Designing an antibody Fv against a Dyella jejuensis RHS repeat protein

The target is an RHS repeat domain-containing protein from Dyella jejuensis, or possibly one domain of it.

Target sequence: LNLTTSYAYDADNNLIRVTDANGNVTQYVYDQANEKIFTIDPTGAVTQHGYDADGHLTTTRGYATVLTASQLSALGNDPTIAAVSADLTPGGSDSYQQSVYDADGQVVYAIDGLGLNVTQYTYNAGGQ

Starting Fv, with heavy chain (HC) and light chain (LC) each numbered sequentially: VH: QVQLQESGPGLVKPSETLSLTCAVSGYSNSSTALWGWIRQPPGKGLEWIGSIDFRGSAYYNPSLKSRVTISVDTSKNQFSLKLSSVTAADTAVYYCAGWNILQMSFENWGQGTLVTVSS VL: QSVLTQPPSVSAAPGQKVTISCSGSSSNIGGKDVSWYQQLPGTAPKRLIYDNNQRPSGIPDRFSGSKSGTSATLGITGLQTGDEADYYCGTLGGNFNAVFGGGTKLEIK

Predicted complex (target, then binder):
């Protein structure tokens, strides 16, 4: 039998689930603006994304405590925002990344951890 | 900034259905992804009633679940509360509020509306 | 009875410091972040603290929060008469049950 990667979409054509050839499932959850706010990998690791009003990605939080197998099973094939939120276990070992943007929508600062590693970007008139 | 405003009748008779609407205006916090109803009987504390997301998935306080329906109308930027079979114990100030999923808290609150259940 | 337990009241003089406790369990505070809300007399609640210890923009740093185990604490220093209010802790329980503490009335004498 041939194993293939399969894809599932919501009514807005957002990709909500990928099942790879080995049967590993990655799931994605979207907000009302169709922005990806949760990624749930096959191990139950959840990454949460936050956005500004212009749709720029400002925050990524990786939860150190993964979802249990029972929690993953209970979420089903199209998990809701509330169901994922209720299963999360925030903790001090969570990873954080932040991006700060200028008025032109270009990243000016990238901030890792709890603000301990800051990278500053400078752009010329052509956005380079 | 998101702004929320409750509306509906301030007086409801016992055994009838309490019905409220929350209008959502202003914007644009993309992290506000659920909208909730919270009530407060006079002189008492806050009680979460339920919440709803933009897709219409609703979550209810188990103690009220059999009497509560929350719905959303995204075309009108409104969500609503219906609480059936009310008694005097349902007299309270009713608030609507926006839940920020990045900050896991009720970020924005309406001003509240008093609903009295009385003959 | 609230799932989250707060003292019914606390009191202090202007300029002093108070703490307000919020006790829960492993199914709520122990596994979820805590928020705090201020309700001035006759007004709607206003968020003071999120993620245990983070202040929204516009909240002065004399308001602080902390969490240890299954308990959370709101600290208020430099008390002012305008701080006289009810204070509620909040978090999630199971199955997206938002829960609030019973509330603590702060009296300024």
């Amino acid at each position: 039998l041939n194993l293939t990667t399969s894809y599932a979409y919501d009514a807005d054509n957002n990709l909500i689930r990928v099942t790879d050839a080995n049967g590993n499932v990655t799931q994605y959850v979207y907000d009302q603006a169709n922005e990806k706010i949760f990624t749930i990998d096959p191990t139950g690791a959840v990454t949460q994304h936050g956005y500004d009003a212009d749709g720029h990605l400002t925050t990524t939080r990786g939860y150190a405590t993964v979802l249990t197998a029972s929690q993953l099973s209970a979420l089903g094939n199209d998990p809701t925002i509330a169901a994922v939120s209720a299963d999360l276990t925030p903790g001090g070992s969570d990873s954080y990344q932040q991006s700060v943007y200028d008025a032109d929508g270009q990243v000016v600062y990238a901030i890792d951890g709890l603000g301990l590693n800051v990278t500053q970007y400078t752009y010329n008139a052509g956005g380079q | 900034q998101v702004q929320l405003q409750e509306s509906g009748p301030g007086l409801v008779k016992p055994s009838e259905t309490l019905s409220l609407t929350c209008a959502v205006s202003g914007y644009s916090n993309s992290s506000t992804a659920l909208w909730g109803w919270i009530r407060q009987p006079p002189g008492k504390g806050l009680e979460w009633i339920g919440s709803i997301d933009f897709r219409g998935s609703a979550y209810y306080n188990p103690s009220l679940k059999s009497r509560v329906t929350i719905s959303v109308d995204t075309s009108k930027n409104q969500f609503s509360l219906k609480l059936s079979s009310v008694t005097a114990a349902d007299t309270a100030v009713y608030y609507c509020a926006g839940w920020n999923i990045l900050q896991m808290s009720f970020e924005n609150w309406g001003q509240g509306t008093l609903v009295t259940v009385s003959s | 009875q609230s799932v989250l337990t707060q003292p019914p009241s606390v009191s202090a003089a202007p300029g002093q410091k108070v703490t307000i406790s919020c006790s829960g369990s492993s199914s709520n505070i122990g596994g979820k972040d805590v928020s705090w809300y201020q309700q001035l007399p006759g007004t709607a609640p206003k968020r003071l603290i999120y993620d245990n210890n983070q202040r929204p923009s516009g909240i002065p740093d004399r308001f602080s929060g902390s969490k240890s185990g299954t308990s959370a604490t709101l600290g208020i220093t430099g008390l002012q008469t305008g701080d006289e209010a009810d204070y509620y802790c909040g978090t999630l329980g199971g199955n997206f049950n938002a829960v609030f503490g019973g509330g603590t009335k702060l009296e300024i004498k």

Nothing here is measured in an assay; every structure and every effect on binding is a computed prediction.

Is the HC Ala33Val variant predicted to bind the target more tightly than the starting design?

Result: No; predicted binding is weaker. HC Ala33, in CDR-H1, rests against target Ile81, and with valine there the complex cannot be modelled reliably. A branched side chain may simply be too large. The starting sequence remains the working design.

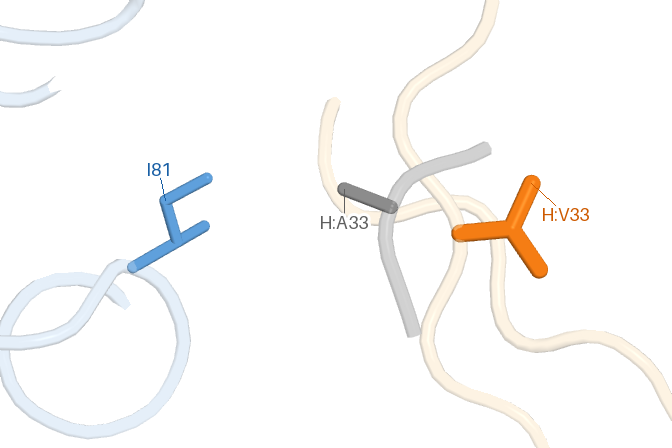
HC Ala33Val beside target Ile81, with the old side chain gray, the new one orange and the target blue. The close-ups each come from a single predicted structure, whose polar contacts are dashed; the text counts only contacts that most of the models share.

For the variant combining HC Trp35Thr, Ile101Val and Leu102Tyr, which way does predicted binding move?

Result: Downward, and the variant is dropped. HC Trp35 in CDR-H1 only grazes target Gln32. In CDR-H3, HC Ile101 lies against target Ile37 and Ile81 and hydrogen-bonds through its backbone to target Gln48, while HC Leu102 meets target Gln48 and Gly50. The variant yields no dependable structure, so the responsible substitution is unknown.

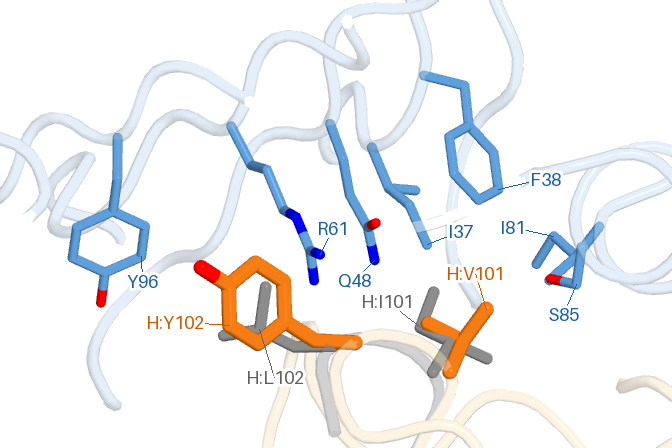
HC Ile101Val and Leu102Tyr among target Ile37, Phe38, Gln48, Arg61 and Ile81.

Does LC Asp33Ser make this a better or a worse binder?

Result: A far better binder, by prediction, and the new working design. LC Asp33, in CDR-L1, forms a salt bridge with target Arg61 and leans on target Pro90; serine merely brushes the proline. Meanwhile HC Tyr27 gains contact with target Ala53, including a hydrogen bond to its backbone, and HC Met104 moves from target Ser85 to Tyr63. The small, neutral residue may let the Fv settle in a way that is worth more than the salt bridge.

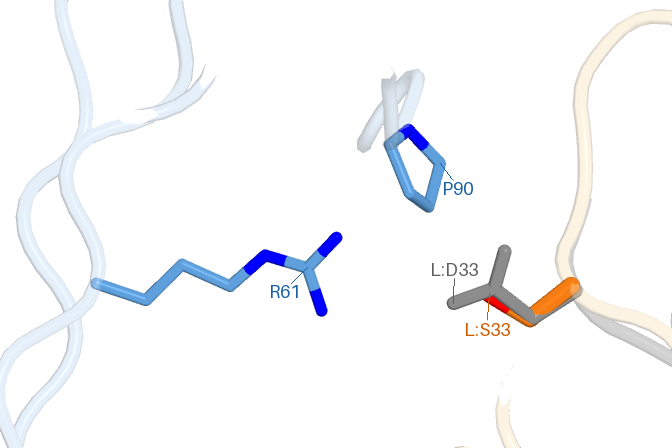
LC Asp33Ser with target Arg61 and Pro90.

Are HC Tyr27Glu, Ser57Arg and Tyr59Arg together expected to enhance or reduce affinity?

Result: They are expected to reduce it, so the working design stands. In CDR-H2, HC Arg57 keeps serine's contact with target Thr80 and adds a salt bridge to target Asp78. HC Arg59 still meets target Ala82 but lacks tyrosine's hydrogen bond to Thr80, and HC Glu27 in CDR-H1 all but lets go of target Ala53. The new charge pair apparently cannot repay these losses.

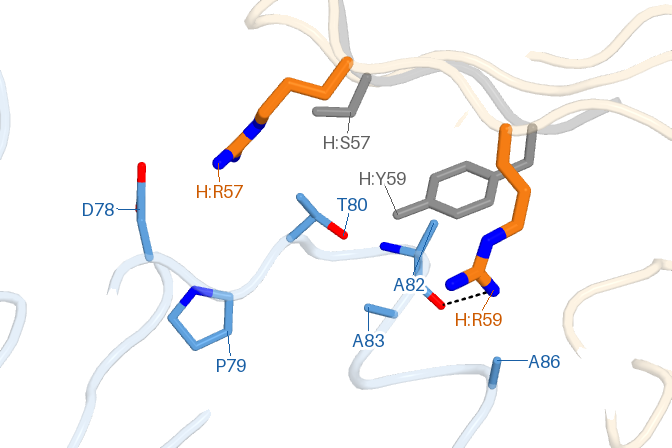
HC Tyr59Arg and Ser57Arg near target Asp78, Thr80 and Ala82.

In which direction does HC Ser31Leu shift affinity?

Result: Downward; predicted affinity drops, and serine stays. HC Ser31 in CDR-H1 lightly touches target Gly50, whereas leucine finds no lasting partner, although HC Ser30 gains a hydrogen bond to target Glu35. Perhaps the greasy side chain has nowhere to bury itself, but the contacts do not clearly explain the decline.

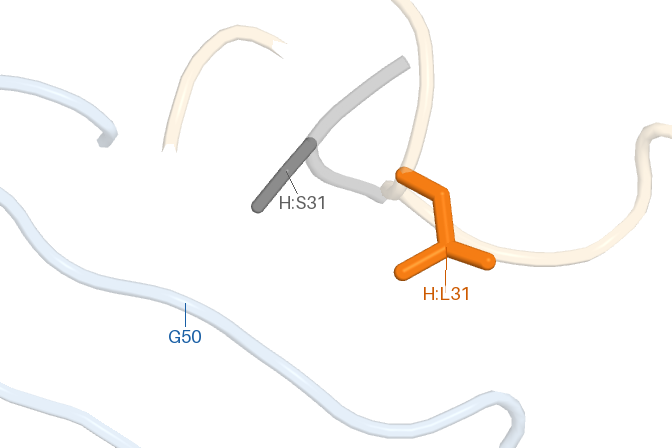
HC Ser31Leu beside target Gly50.

Would HC Ser30Leu and Phe54Ser, with LC Gly31Lys, make binding worse or better?

Result: Far worse in the prediction, and none is kept. HC Ser30 in CDR-H1 lies against target Tyr51 and hydrogen-bonds to its backbone; leucine does neither. HC Phe54 in CDR-H2 spans target Asp31, Gln32 and Ile81, while serine reaches only Gln32. HC Tyr27 also loses its hydrogen bond to target Ala53. LC residue 31 skims target Leu88, Thr89 and Pro90 either way. The HC losses look the likelier cause, though none is isolated.

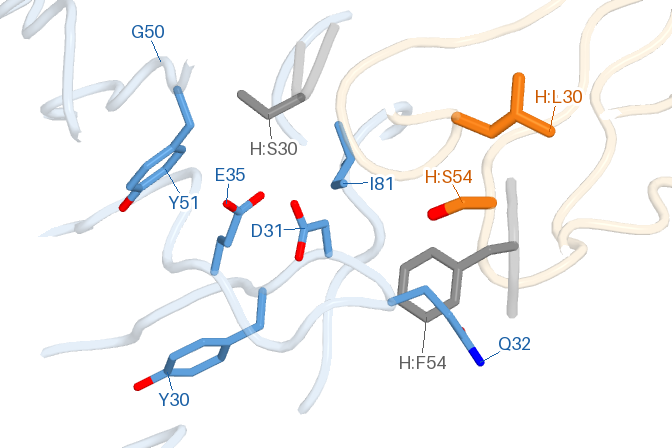
HC Phe54Ser and Ser30Leu with target Asp31, Gln32, Tyr51 and Ile81.

Does the variant with HC Asn29Asp, Ser57Gly and Leu102Met bind more tightly than the working design?

Result: No, predicted binding is essentially unchanged, and the variant is not adopted. HC residue 29 stays at the fringe near target Tyr51, now also brushing Asp52, and HC Gly57 gives up target Thr80. HC Met102 fills leucine's place against target Gln48, Thr59 and Arg61, adding a hydrogen bond from its backbone to Arg61. The changes may each be mild, or may cancel.

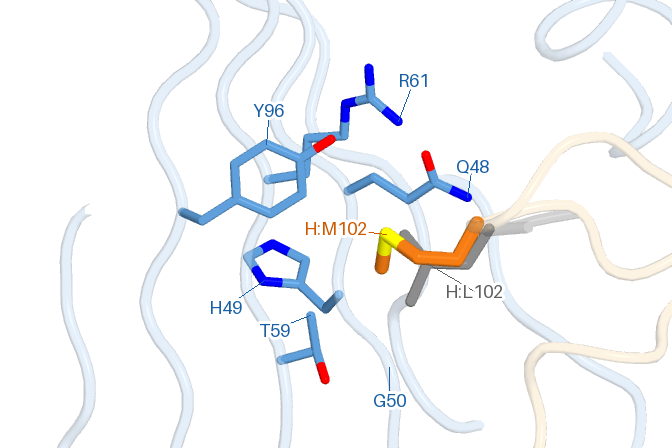
HC Leu102Met among target Gln48, Thr59 and Arg61.

For HC Asn29Ile with LC Gly31Ile, what is the direction of any change in binding?

Result: Steeply downward, as computed, so both are discarded. The original residues make only glancing contact, HC Asn29 with target Tyr51 and LC Gly31, in CDR-L1, with target Leu88 to Pro90. The variant cannot be placed on the target with any certainty. Bulky, branched isoleucine might distort either loop, but no contacts confirm this.

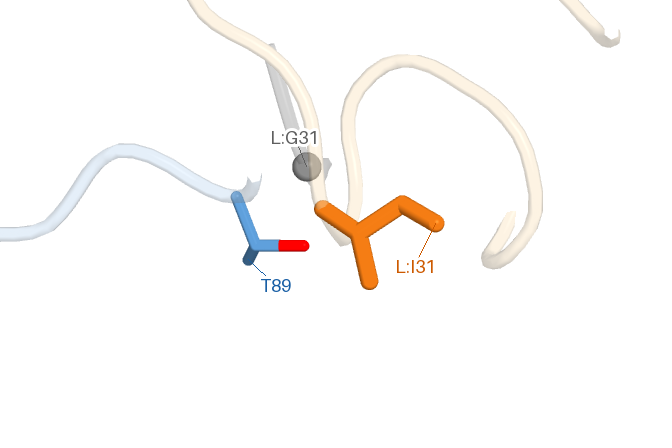
LC Gly31Ile beside target Thr89.

Does HC Phe54Asp turn the working design into a better or a worse binder?

Result: A far worse predicted binder, so phenylalanine stays. Aspartate touches target Gln32 and hydrogen-bonds to its backbone, but abandons target Asp31 and Ile81. As a lone substitution, it shows that this position matters. Losing the broad nonpolar ring is the probable cost, and a negative charge near target Asp31 may add to it.

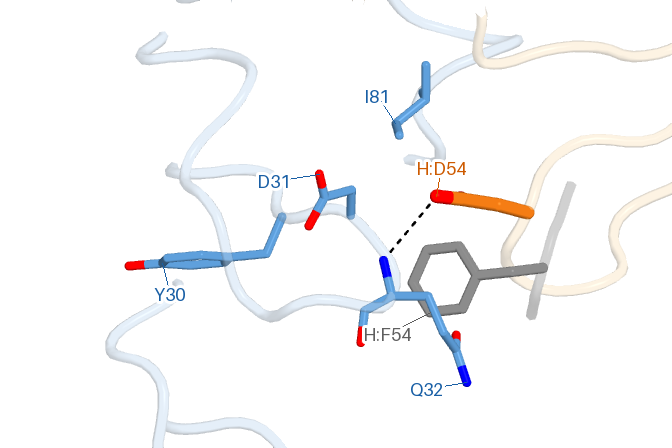
HC Phe54Asp with target Tyr30, Asp31, Gln32 and Ile81.

Is the combination of HC Tyr27His, Ser30Thr and Phe54Val expected to be affinity-enhancing or affinity-reducing?

Result: Expected to be strongly reducing, and it is set aside. HC His27 loses target Ala53, and HC Thr30 retains only a faint touch of target Tyr51, without the hydrogen bond. HC Val54 reaches target Gln32 alone, as serine and aspartate do. The blame cannot be divided, but a small hydrophobic residue evidently does not cover the ring's surface.

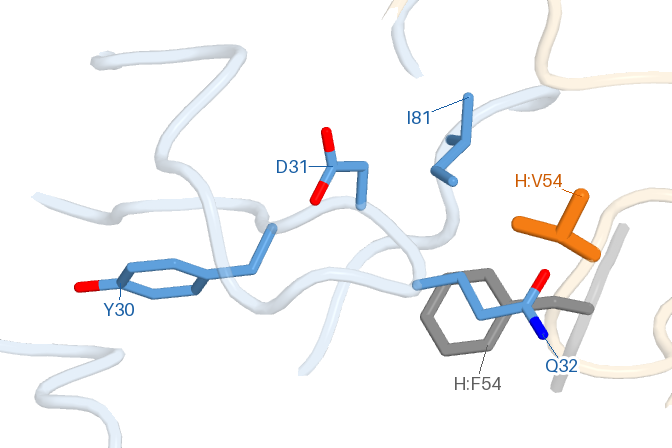
HC Phe54Val with target Tyr30, Asp31, Gln32 and Ile81.

Which way would you predict HC Leu34Met shifts affinity?

Result: Downward; computed affinity falls sharply, and leucine stays. Both side chains at this CDR-H1 position meet target Ala82, but with methionine the neighbouring HC Ala33 loses target Ile81. Leucine's shape may hold the loop against that residue, which would make even a conservative exchange costly.

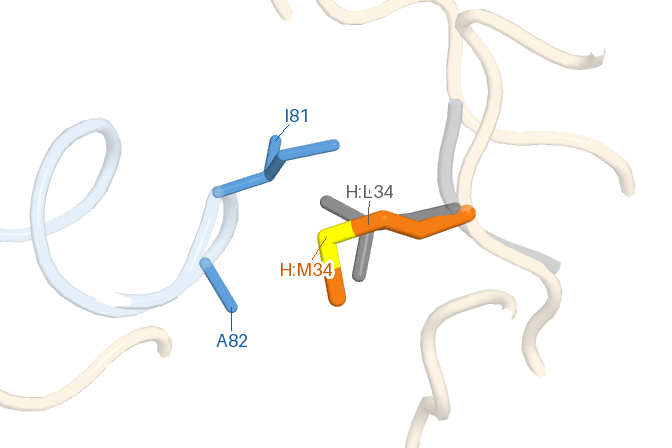
HC Leu34Met beside target Ile81 and Ala82.

Hypothetically, would HC Phe54Tyr and Met104Phe, with LC Asn95Ser, make binding worse or better?

Result: Better, as modelled, and all three enter the working design. HC Tyr54 preserves the ring's contacts with target Asp31, Gln32 and Ile81, and its hydroxyl allows hydrogen bonds to the backbone of target Tyr30 and Asp31. In CDR-H3, HC Phe104 takes over methionine's contacts with target Tyr63, Leu88 and Pro90, a nonpolar patch that should suit a ring. LC residue 95 in CDR-L3 still just grazes target Ala86. Either aromatic substitution could explain the gain, but neither is tested alone.

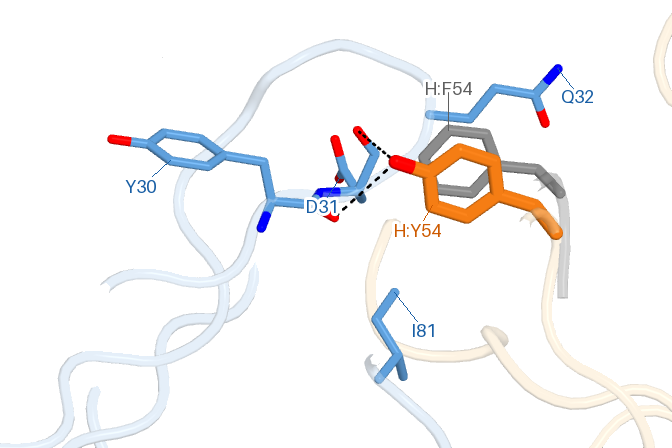
HC Phe54Tyr with target Tyr30, Asp31, Gln32 and Ile81.

Does the HC Ser30Glu variant bind more tightly than this working design?

Result: No, predicted binding is about the same, and serine is retained. Glutamate loses the hydrogen bond to the backbone of target Tyr51 and scarcely reaches that residue, while HC Tyr27 no longer rests on target Ala53. These contacts therefore seem dispensable, which points toward HC residue 54 in the earlier variants that change both 30 and 54.

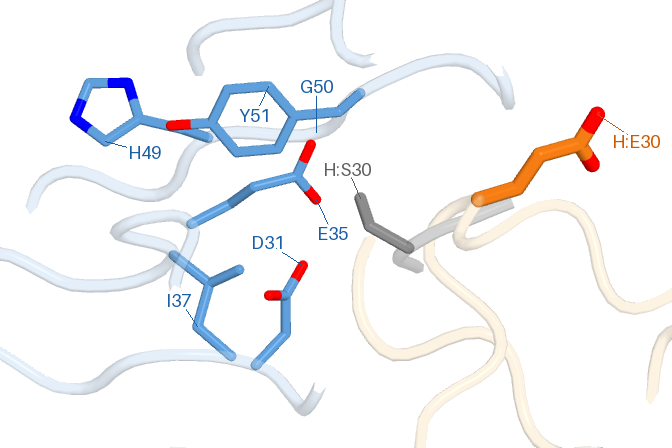
HC Ser30Glu near target Glu35, Gly50 and Tyr51.

For HC Ser57Glu with Tyr59Val, in which direction does binding change, if at all?

Result: Upward: predicted binding improves, and both join the working design. The direct partners are unchanged, target Thr80 for HC residue 57 and target Ala82 for HC residue 59. Elsewhere, HC Leu34 gains target Ile81 and LC Phe96 gains target Ser85. The pair may let the Fv sit more snugly along this target helix, though their shares cannot be separated.

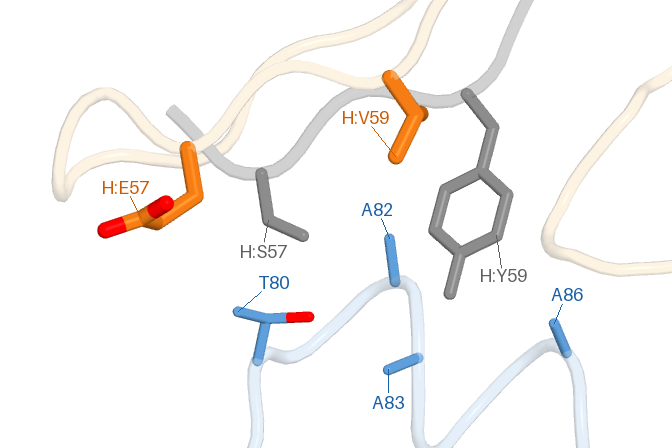
HC Tyr59Val and Ser57Glu with target Thr80, Ala82, Ala83 and Ala86.

Would you judge that HC Tyr54Gln, with LC Asp51Phe and Phe96Ile, gives a better or a worse binder?

Result: A far worse binder by prediction, and the working design stands. HC Gln54 keeps only target Gln32. In CDR-L2, LC Phe51 lies against target Arg61 and Pro90 but forfeits aspartate's salt bridge to Arg61, and HC Leu102 loses its contact and backbone hydrogen bond with that arginine. In CDR-L3, LC Phe96 covers target Ala82, Ser85 and Ala86, whereas isoleucine holds none of them. Any of these losses could contribute.

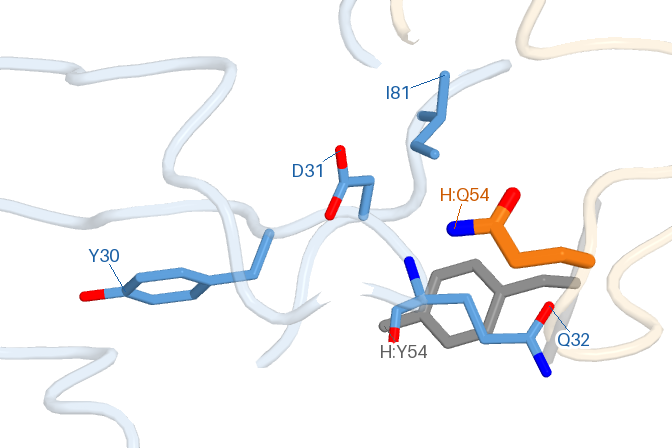
HC Tyr54Gln with target Tyr30, Asp31, Gln32 and Ile81.

The best design overall carries HC Phe54Tyr, Ser57Glu, Tyr59Val and Met104Phe with LC Asp33Ser and Asn95Ser. It is predicted to bind far better than the start, and its interface is modelled with confidence.

Final sequence: VH: QVQLQESGPGLVKPSETLSLTCAVSGYSNSSTALWGWIRQPPGKGLEWIGSIDYRGEAVYNPSLKSRVTISVDTSKNQFSLKLSSVTAADTAVYYCAGWNILQFSFENWGQGTLVTVSS VL: QSVLTQPPSVSAAPGQKVTISCSGSSSNIGGKSVSWYQQLPGTAPKRLIYDNNQRPSGIPDRFSGSKSGTSATLGITGLQTGDEADYYCGTLGGSFNAVFGGGTKLEIK

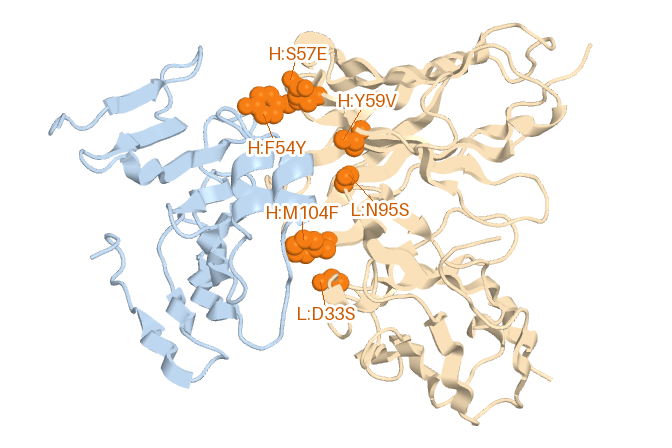
The whole final complex, with the target pale blue, the binder pale orange and side chains that differ from the start as orange spheres.

What, then, does this target want from a binder? The predictions favor close nonpolar cover of the target helix from Ile81 to Ala86, supplied by a small HC Ala33, the aliphatic HC Leu34 and Ile101, and the aromatic LC Phe96. They favor a ring at HC 54 that stretches from target Asp31 and Gln32 to Ile81; tyrosine's extra hydrogen bonds do not persist in the final model, so the ring seems the essential part. They also favor a large hydrophobic residue at HC 104 against target Tyr63, Leu88 and Pro90, the pairing of HC Glu57 with Val59, and serine over aspartate at LC 33. Leucine or methionine appears to serve at HC 102.

Around this core, the best model keeps salt bridges from HC Arg55 to target Asp78 and from LC Asp51 to target Arg61, along with hydrogen bonds from LC Lys32 to the backbone of target Ala86 and Leu88. The predictions disfavor removing the ring at HC 54, adding nonpolar bulk at HC 31 or 33, and putting methionine at HC 34. They also caution against judging a substitution by a salt bridge or hydrogen bond alone, since the overall fit appears to matter more here.